Q: The target is the bacterial DNA replication protein DnaC, and the binder is a nanobody. Structures and changes in binding alike are computed here, a model's predictions rather than anything measured.

Target: MNENLSRTLRELRLGGMAETLEVRLQEASASKLTHLEFLELVLADESLVRGDRKIERGVRRAGFRDVRRLEDFDFAFNRSIDRAKVFELASGHFLRGAKDVLMCGPPGTGKSHLAQAIGHAVIRCGAVVYYRSIFDVVRDFLHDEAMGGEEKVLAKYLKPDLLIIDDMGMKQLPKRSGEYLFEIVMRRHEVRSTMMTTNRPLEDWGKLIGDVPSASAILDRFLQSAEIMKITGRSYRLKNAEKSSKGTKAPPGSTAETKE

Starting binder: DVQLVESGGGLVQAGGSLGLSCAASGTTISTYNMGWYRQAPGKQREMVATSLASGFTAYADSAKGRFTISRDNAKNTVYLQMNSLKPEDTAVYYCNYIRFLGPGRVEEYWGQGTQVTVSS

Predicted structure:
């Protein structure tokens, strides 16, 4: 392939074309394609590459803690998880209605994996996703205070189609962080979707944020229309430990679980 | 312009089978999560089956074990094979995907639907 042509394609941001053009030229010669047919194929190649790059950029910008995909999740291990509901969320329809989602259940039951995997899946639909653990939220707020309280942090939380707040209740929020988070949730309500994961029972939700004065009102607003997924069952973290180590005592003939 | 065209519907006796197709034009389905939905008279549209772009699938409880979603990316087509059909499966069946074009800009793409009628 001509080096000047390759350079020109890359300068015009047609790197996808540059990567496939030599193969397409060989195919065109072998298949006797018309000039129009050839051009259509080469342009389709570029369009596909741009789509992939957009997805990759969206995944990077989301700030996921881990690369998680639904394909890697073991639904058979924990049958309390409604696979159909998870895939329905992954279709992205809940984002059109600005539907909020709460996943609650014991630690290690797959909530963070599913939240990130759903976020990854809707990015493929073109949605803008922002993922923050509760520790990230606290850090972002403290950093914003140090920089004089600029509103740029707020914009990052308000603009995404989907905001994922992971591990609610793993850390008691400082009062200011709690108030900031609840302002974000309130401003997003019925405008854009917010997804939260928590290991706290729904009944204890009001205590997750400590002494934040508006916590009850914000919780009521969020829960008013949120899709609530209660996830039970065994910890994925303990899955292999049970197979390889037997430190538990089970009653003879019992169907009770072997956990202590 | 994006167009989704369903076909393969019809009248079938309970216990029978039908294969639905959804041919797409103006888009490439290989990168999208595709779904089949149905709407019976007087009822809300409900999800029947979903295929992630990766090919992984999920089904509504009413469809598990009887229906199979598949895709042929070379033909730009999504299929729904329906076996062991029941009268309660009678509905208009739609294929669909959703696309975000920017912040707050959402496009839903639906086919015109194909009627499936299951007689007892």
């Amino acid at each position: 392939m001509n080096e000047n042509l390759s350079r020109t394609l890359r300068e015009l941001r047609l790197g996808g074309m540059a990567e496939t053009l030599e193969v397409r030229l060989q195919e065109a010669s072998a298949s006797k394609l018309t000039h129009l047919e050839f051009l259509e194929l080469v342009l389709a190649d570029e369009s596909l590459v741009r789509g992939d790059r957009k997805i990759e950029r969206g995944v990077r910008r989301a700030g996921f803690r881990d690369v998680r995909r639904l394909e890697d999740f073991d639904f058979a291990f924990n049958r309390s998880i409604d696979r159909a509901k998870v895939f329905e969320l992954a279709s992205g329809h809940f984002l059109r209605g600005a539907k909020d989602v709460l996943m609650c259940g014991p630690p290690g039951t797959g909530k963070s994996h599913l939240a990130q995997a759903i976020g990854h899946a809707v990015i493929r639909c073109g949605a803008v996703v922002y993922y923050r653990s509760i520790f990230d939220v606290v850090r972002d707020f403290l950093h914003d205070e140090a920089m004089g309280g600029e509103e740029k942090v707020l914009a990052k939380y308000l603009k995404p189609d989907l905001l994922i707040i992971d591990d609610m209740g793993m850390k008691q929020l400082p009062k200011r962080s709690g108030e900031y988070l609840f302002e974000i949730v309130m401003r997003r309500h019925e405008v854009r979707s917010t997804m939260m994961t928590t290991n706290r029972p729904l009944e204890d939700w009001g205590k997750l944020i400590g002494d934040v004065p508006s916590a009850s009102a914000i919780l009521d607003r969020f829960l008013q229309s949120a899709e609530i997924m209660k996830i039970t069952g065994r910890s994925y973290r303990l899955k292999n430990a049970e197979k390889s180590s037997k430190g538990t005592k089970a009653p003879p003939g019992s169907t009770a679980e072997t956990k202590e | 312009d994006v167009q989704l065209v369903e076909s393969g519907g019809g009248l079938v006796q309970a216990g029978g089978s039908l294969g639905l197709s959804c041919a797409a034009s103006g888009t490439t389905i290989s990168t999208y999560n595709m779904g089949w939905y149905r709407q019976a008279p007087g009822k809300q549209r409900e999800m029947v089956a979903t295929s992630l772009a990766s090919g992984f699938t999920a089904y509504a409880d009413s469809a598990k074990g009887r229906f199979t979603i598949s895709r042929d990316n070379a033909k730009n087509t999504v299929y729904l094979q329906m076996n062991s059909l029941k009268p309660e499966d009678t509905a208009v069946y739609y294929c669909n995907y959703i696309r975000f074009l920017g912040p707050g800009r959402v496009e839903e793409y639906w086919g015109q639907g194909t009627q499936v009628t299951v007689s007892s």

In trial 1 the template, meaning the best design so far, is that starting binder. Would it bind better or worse after p.Thr57Tyr/p.Phe100Ser, one replacement in CDR2 and one in CDR3?

A: Better, by the prediction, and both replacements are carried into the template. At 57, threonine and tyrosine alike use their backbone to hydrogen-bond the target's Arg83. At 100, the phenylalanine packs against the target's Leu95, Cys125, Gly126, Ala127 and Asp161. The serine gives up Leu95 and Cys125, keeps the backbone pairing with Cys125, and adds a hydrogen bond to Asp161. A small polar residue probably suits that acidic neighbour, but this trial can't divide the credit between the two replacements.

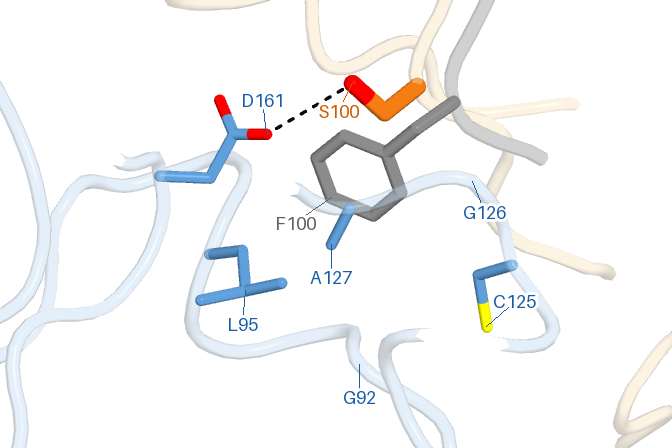
Close-up of p.Phe100Ser, with the old side chain in gray, the new one in orange, and the target's Gly92, Leu95, Cys125, Gly126, Ala127 and Asp161 in blue. Only one of the repeated predictions is pictured each time, with dashes for its possible hydrogen bonds; the text follows the consensus of the predictions, so the two can differ.

Q: Trial 2 combines p.Gly55Phe in CDR2 with p.Val106Leu in CDR3. Would that pair likely compromise the hold of the binder on the target?

A: Yes, severely, according to the model, so the template stays as it was. Before the change, Gly55 has no steady contact with the target, while Val106 packs on the target's Leu95, Arg96 and Asp161 and hydrogen-bonds Arg96 through its backbone. With both replacements the model finds no placement it can trust, so there are no new contacts to read. Phenylalanine is far bulkier than glycine, which may be part of the trouble, but the two effects can't be separated.

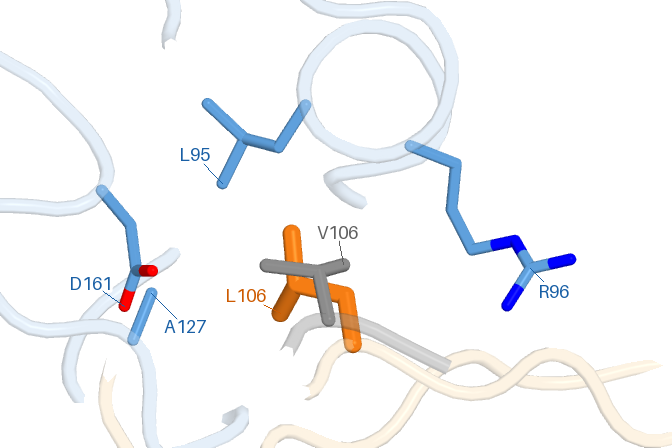
Close-up of p.Val106Leu, with the target's Leu95, Arg96, Ala127 and Asp161.

Q: Trial 3 is p.Ser100Phe, which restores the starting residue at 100 while Tyr57 stays. Assuming this variant were built, would it beat the template at binding the target?

A: Probably not; it is predicted to fall far short, and Ser100 is kept. The phenylalanine regains packing on the target's Leu95 and Cys125 and still touches Gly126 and Ala127. What goes is the backbone pairing with Cys125 and the serine's hydrogen bond to Asp161. The likely reading is that the added greasy contact doesn't repay the lost polar ones. Since this replacement stands alone, it also suggests that Ser100 contributed to the gain in trial 1.

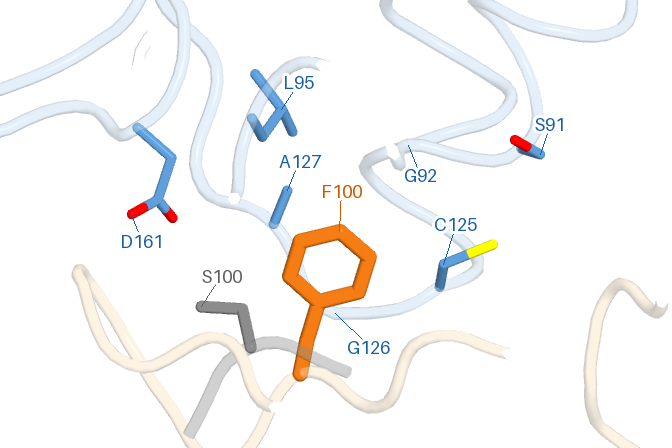
Close-up of p.Ser100Phe, with the target's Ser91, Gly92, Leu95, Cys125, Gly126, Ala127 and Asp161.

Q: Explain what p.Tyr59Lys, the CDR2 replacement in trial 4, does to the binding of the binder.

A: It is predicted to enhance binding, and Lys59 joins the template. The contacts don't show why. Tyrosine and lysine both sit at the fringe, only just within reach of the target's Ala84, and the one recorded change elsewhere is a loss: the binder's Glu108 no longer hydrogen-bonds the target's His93. A charged lysine may simply be more at ease than an aromatic ring at a spot with so little to pack against.

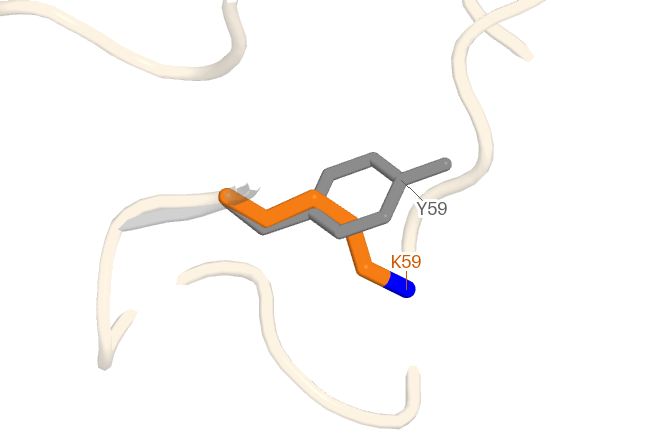
Close-up of p.Tyr59Lys, where no target residue is close enough to be drawn.

Q: Does p.Tyr57Leu/p.Ser100Ile, trial 5, favour binding or disfavour it?

A: Disfavours it, strongly, in the model's view; the template is unchanged. It starts with Tyr57's backbone bonded to the target's Arg83, and with Ser100 paired to Cys125, packed on Gly126 and Ala127, and bonded to Asp161. The double variant has no dependable predicted placement. Isoleucine's side chain cannot hydrogen-bond Asp161, which fits the poor showing of phenylalanine at 100, but the leucine at 57 may be just as much to blame.

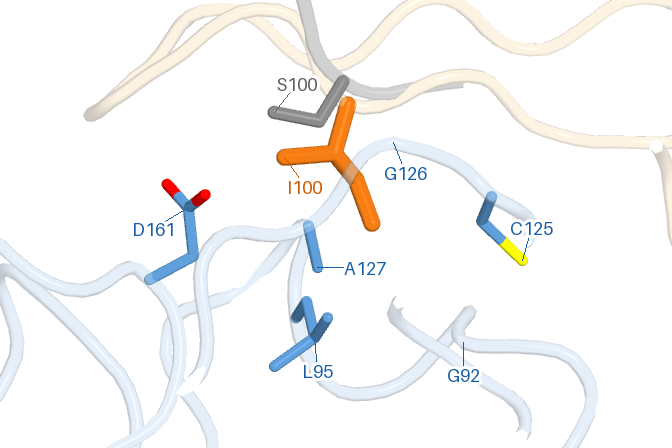
Close-up of p.Ser100Ile, with the target's Gly92, Leu95, Cys125, Gly126, Ala127 and Asp161.

Q: In trial 6, what's the verdict on p.Thr50Met, in CDR2?

A: Unfavourable, with much weaker predicted binding, so Thr50 stays. The threonine packs on the target's Phe87; the methionine packs on Ser91 instead. Nearby in CDR2, Ser54 loses its packing on Glu71, Tyr57 its backbone hydrogen bond to Arg83, and Ala58 its packing on Arg83. New contacts from Ile98 to Cys125 and from Glu108 to His93 don't make up for this. The longer side chain probably disturbs how the rest of the loop sits.

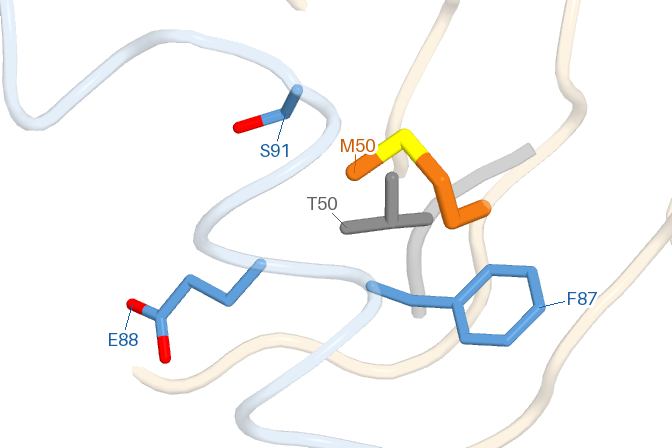
Close-up of p.Thr50Met, with the target's Phe87, Glu88 and Ser91.

Q: Would the binder bind better or worse after p.Ala58Trp, the CDR2 replacement in trial 7?

A: Worse, and by a wide margin, the model expects; Ala58 remains. The alanine packs on the target's Arg83 and Phe87. The tryptophan keeps Phe87 but trades Arg83 for Ala84. Around it, the binder's Met47 shifts from Ala84 to Phe87, Leu52 loses Leu70, and Ser54 loses its packing on Glu71. A side chain this large likely crowds out neighbours that were already well placed.

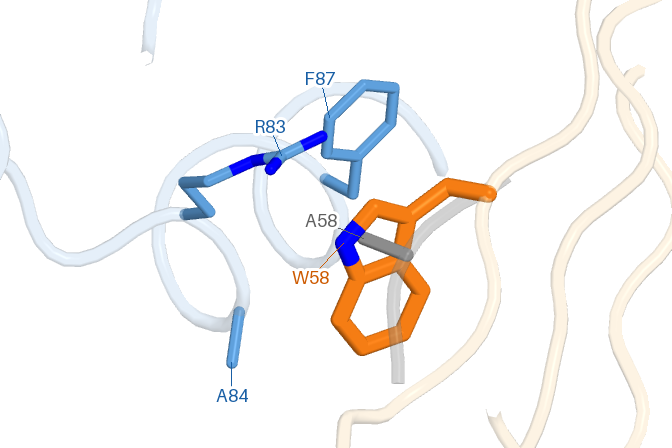
Close-up of p.Ala58Trp, with the target's Arg83, Ala84 and Phe87.

Q: Trial 8 pairs p.Asn33Leu in CDR1 with p.Ile98Asn in CDR3. Would it likely compromise the hold of the binder on the target?

A: Yes, badly, by the prediction, and neither replacement is kept. In the template, Asn33's side chain hydrogen-bonds the target's backbone at Ala90 and Ala121, while Ile98 packs on Gly92 and His93. The model can't place the double variant with any assurance. Leucine's side chain cannot make hydrogen bonds, a plausible reason for the loss, though the change at 98 may share in it.

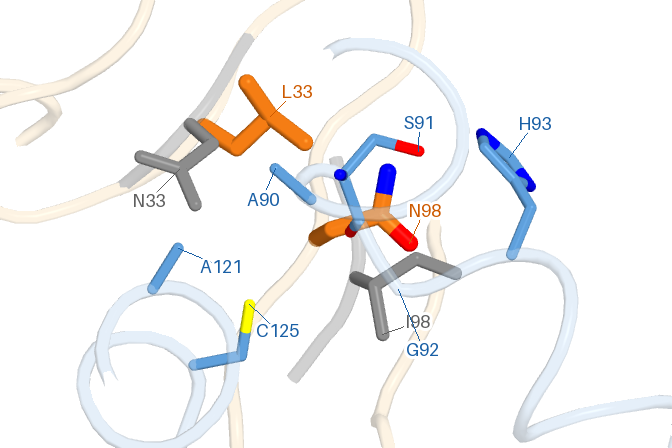
Close-up of p.Asn33Leu/p.Ile98Asn laid onto the earlier design's pose, with the target's Ala90, Ser91, Gly92, His93, Ala121 and Cys125.

Q: Trial 9 is p.Asn33Phe/p.Gly55Ser. Assuming this variant were built, would it beat the template at binding the target?

A: Probably not; it is expected to fall well short, and the template stands. Asn33 again starts with its two side-chain bonds to the target's backbone, at Ala90 and Ala121, and Gly55 with no steady contact. The variant's placement is too uncertain to read. Like leucine, phenylalanine cannot replace those hydrogen bonds, which may explain the result, but the serine at 55 hasn't been tested apart from it.

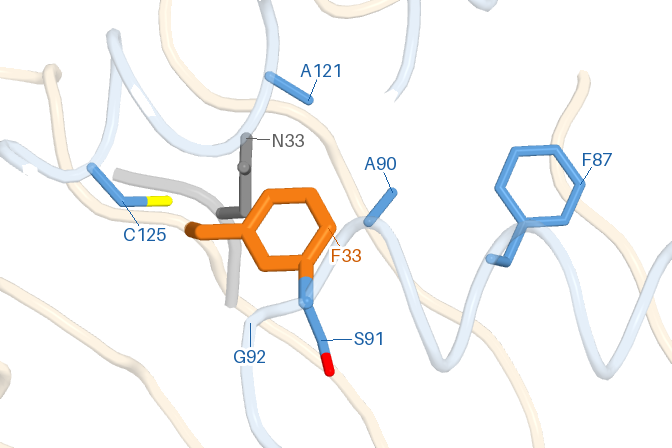
Close-up of p.Asn33Phe, with the target's Phe87, Ala90, Ser91, Gly92, Ala121 and Cys125.

Q: Explain what p.Tyr32Glu/p.Val106Ile, trial 10, does to the binding of the binder.

A: It leaves predicted binding about unchanged, so the template isn't replaced. Tyr32, in CDR1, packs on the target's Cys125, and the glutamate has no steady contact. Ile106 keeps all of Val106's contacts, with Leu95, Arg96 and Asp161. Elsewhere, Asn33 loses its bond to Ala121, and Ser100 loses Ala127 and the bond to Asp161. In return, Tyr37 bonds Glu88, and Arg99 bonds the target's backbone at Arg124 and Cys125. These gains and losses may roughly cancel.

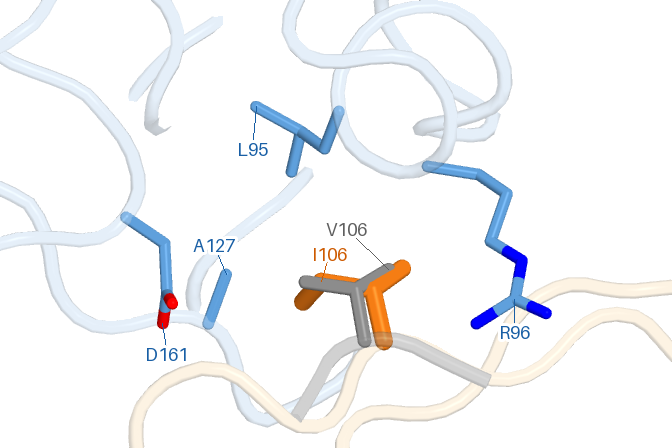
Close-up of p.Val106Ile, with the target's Leu95, Arg96, Ala127 and Asp161.

Q: Does p.Tyr57His, trial 11, favour binding or disfavour it?

A: Disfavours it, by a large predicted margin; Tyr57 stays. The histidine's backbone still bonds the target's Arg83, so that bond alone isn't enough. Ser54 loses packing on Glu71, Ala58 on Arg83, and Pro103 on Val128, while Leu52 gains Ala90, Ala53 gains Arg124, and Glu108 bonds His93. The tyrosine side chain evidently matters to the model, although its contacts don't say how.

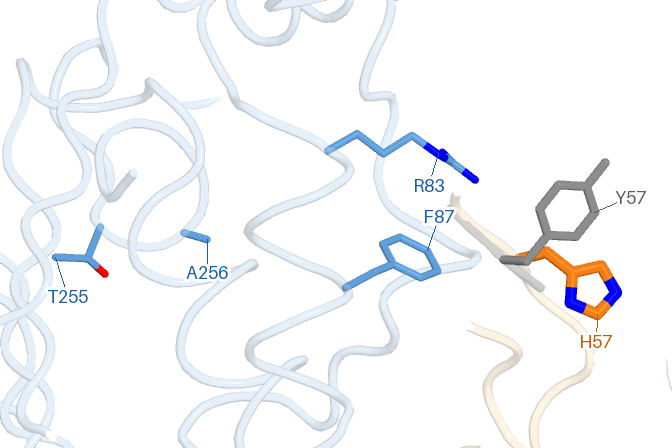
Close-up of p.Tyr57His, with the target's Arg83, Phe87, Thr255 and Ala256.

Q: What's the verdict on p.Asn33Ile/p.Tyr57Asn, trial 12?

A: Unfavourable: binding is predicted to be far weaker, and the template holds. At stake are Asn33's side-chain bonds to the target's backbone at Ala90 and Ala121, and Tyr57's backbone bond to Arg83. No trustworthy placement emerges for the variant. Isoleucine, another side chain unable to hydrogen-bond, probably hurts at 33, but the asparagine at 57 could be responsible too.

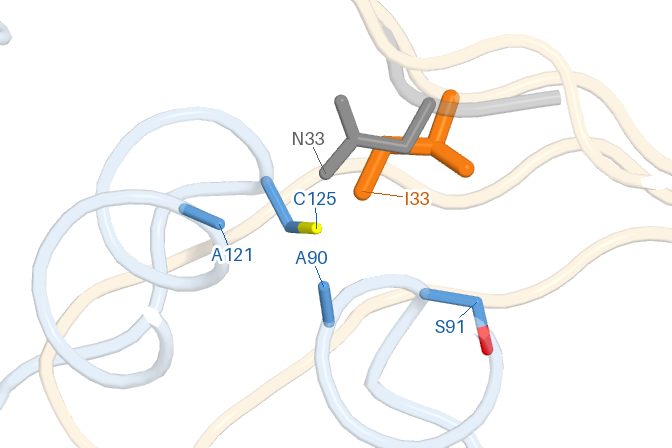
Close-up of p.Asn33Ile laid onto the earlier design's pose, with the target's Ala90, Ser91, Ala121 and Cys125.

Q: Would the binder bind better or worse after p.Leu52Glu, the CDR2 replacement in trial 13?

A: Much worse, apparently, in the model's estimate, so Leu52 is retained. The leucine packs on the target's Leu70 and Phe87, a greasy patch. For the glutamate, the model offers no placement worth trusting. The natural inference is that a negative charge is poorly suited to a spot lined by two hydrophobic side chains.

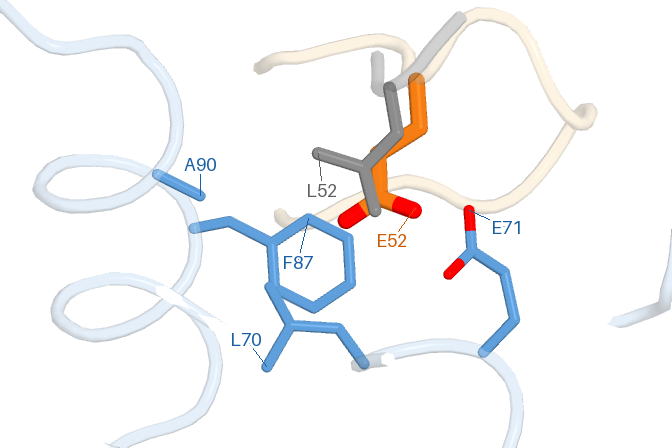
Close-up of p.Leu52Glu laid onto the earlier design's pose, with the target's Leu70, Glu71, Phe87 and Ala90.

Q: Trial 14 makes two CDR3 replacements, p.Ile98Thr/p.Gly102His. Would they likely compromise the hold of the binder on the target?

A: Unlikely; the hold is predicted to stay about the same, and the template is kept. Ile98 packs on the target's Gly92 and His93. The threonine still packs on Gly92 and hydrogen-bonds His93, so a polar contact may stand in for a greasy one. At 102, glycine and histidine alike come only marginally near Asp161. Glu108 also gains a bond to His93.

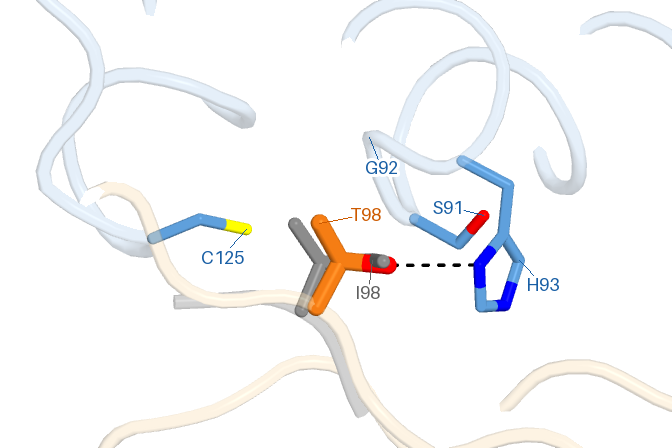
Close-up of p.Ile98Thr, with the target's Ser91, Gly92, His93 and Cys125.

Q: Trial 15 is p.Gly102Ser on its own. Assuming this variant were built, would it beat the template at binding the target?

A: Probably not; the model has them about even, and Gly102 stays. Both residues lie at the edge of reach of the target's Asp161, and no other contact changes. With so little touching the target here, a small polar side chain likely has little to gain or lose.

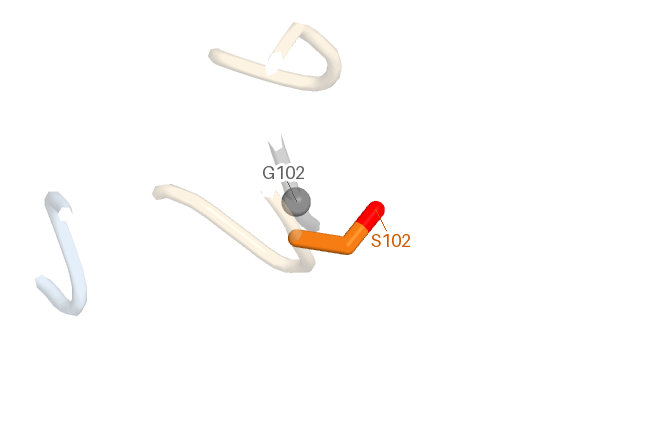
Close-up of p.Gly102Ser, where no target residue is close enough to be drawn.

Q: Explain what p.Tyr57Ile/p.Pro103Gly, trial 16, does to the binding of the binder.

A: It is predicted to impair binding severely, and neither replacement is adopted. Tyr57's backbone bonds the target's Arg83, and Pro103, in CDR3, packs on Val128. The variant's placement can't be relied on. Isoleucine lacks tyrosine's aromatic ring and hydroxyl, which may matter, but the loss can't be pinned on either position.

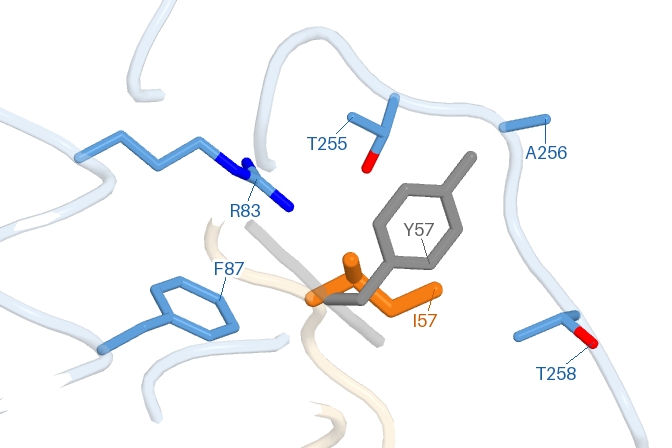
Close-up of p.Tyr57Ile laid onto the earlier design's pose, with the target's Arg83, Phe87, Thr255, Ala256 and Thr258.

Q: Does p.Pro103Asp, trial 17, favour binding or disfavour it?

A: Neither, it seems; predicted binding is about level, and Pro103 stays. The proline packs on the target's Val128, whereas the aspartate hydrogen-bonds Arg192 through its backbone. Tyr32 loses its packing on Cys125, and Val106 its backbone bond to Arg96. The new bond may offset those losses.

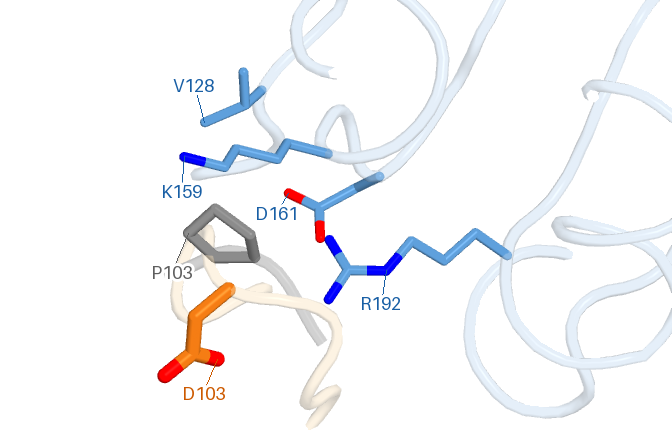
Close-up of p.Pro103Asp, with the target's Val128, Lys159, Asp161 and Arg192.

Q: Which design is best overall, then?

A: The one from trial 4, carrying p.Thr57Tyr/p.Tyr59Lys/p.Phe100Ser. It is predicted to bind far better than the starting binder.

Best design: DVQLVESGGGLVQAGGSLGLSCAASGTTISTYNMGWYRQAPGKQREMVATSLASGFYAKADSAKGRFTISRDNAKNTVYLQMNSLKPEDTAVYYCNYIRSLGPGRVEEYWGQGTQVTVSS

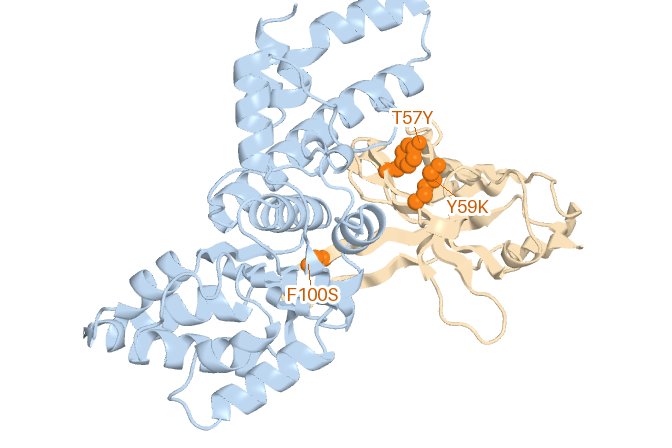
The whole final complex, with the target in pale blue, the binder in pale orange, and the side chains that differ from the start as orange spheres.

Q: What does this target want from a binder?

A: The predictions favour a CDR2 that fits closely. Position 52 wants a greasy side chain against the target's Leu70 and Phe87, not a charge. Positions 50 and 58 want to stay small, as threonine and alanine; methionine and tryptophan there cost a great deal. Position 57 favours tyrosine: histidine alone is much worse, and leucine, asparagine and isoleucine fail only in company. Lysine at 59 helps, for reasons the contacts leave open.

At 33, asparagine looks valuable for its bonds to the target's backbone at Ala90 and Ala121. Every greasy substitute does badly, though always alongside another replacement. At 100, serine suits the surroundings of Asp161; phenylalanine is clearly worse, and isoleucine probably so.

Other CDR3 positions look more forgiving. Serine at 102 and aspartate at 103 change little, as do threonine at 98 and isoleucine at 106, each tested with a partner. Leucine at 106 and asparagine at 98 appear only in failing pairs, so caution is sensible there.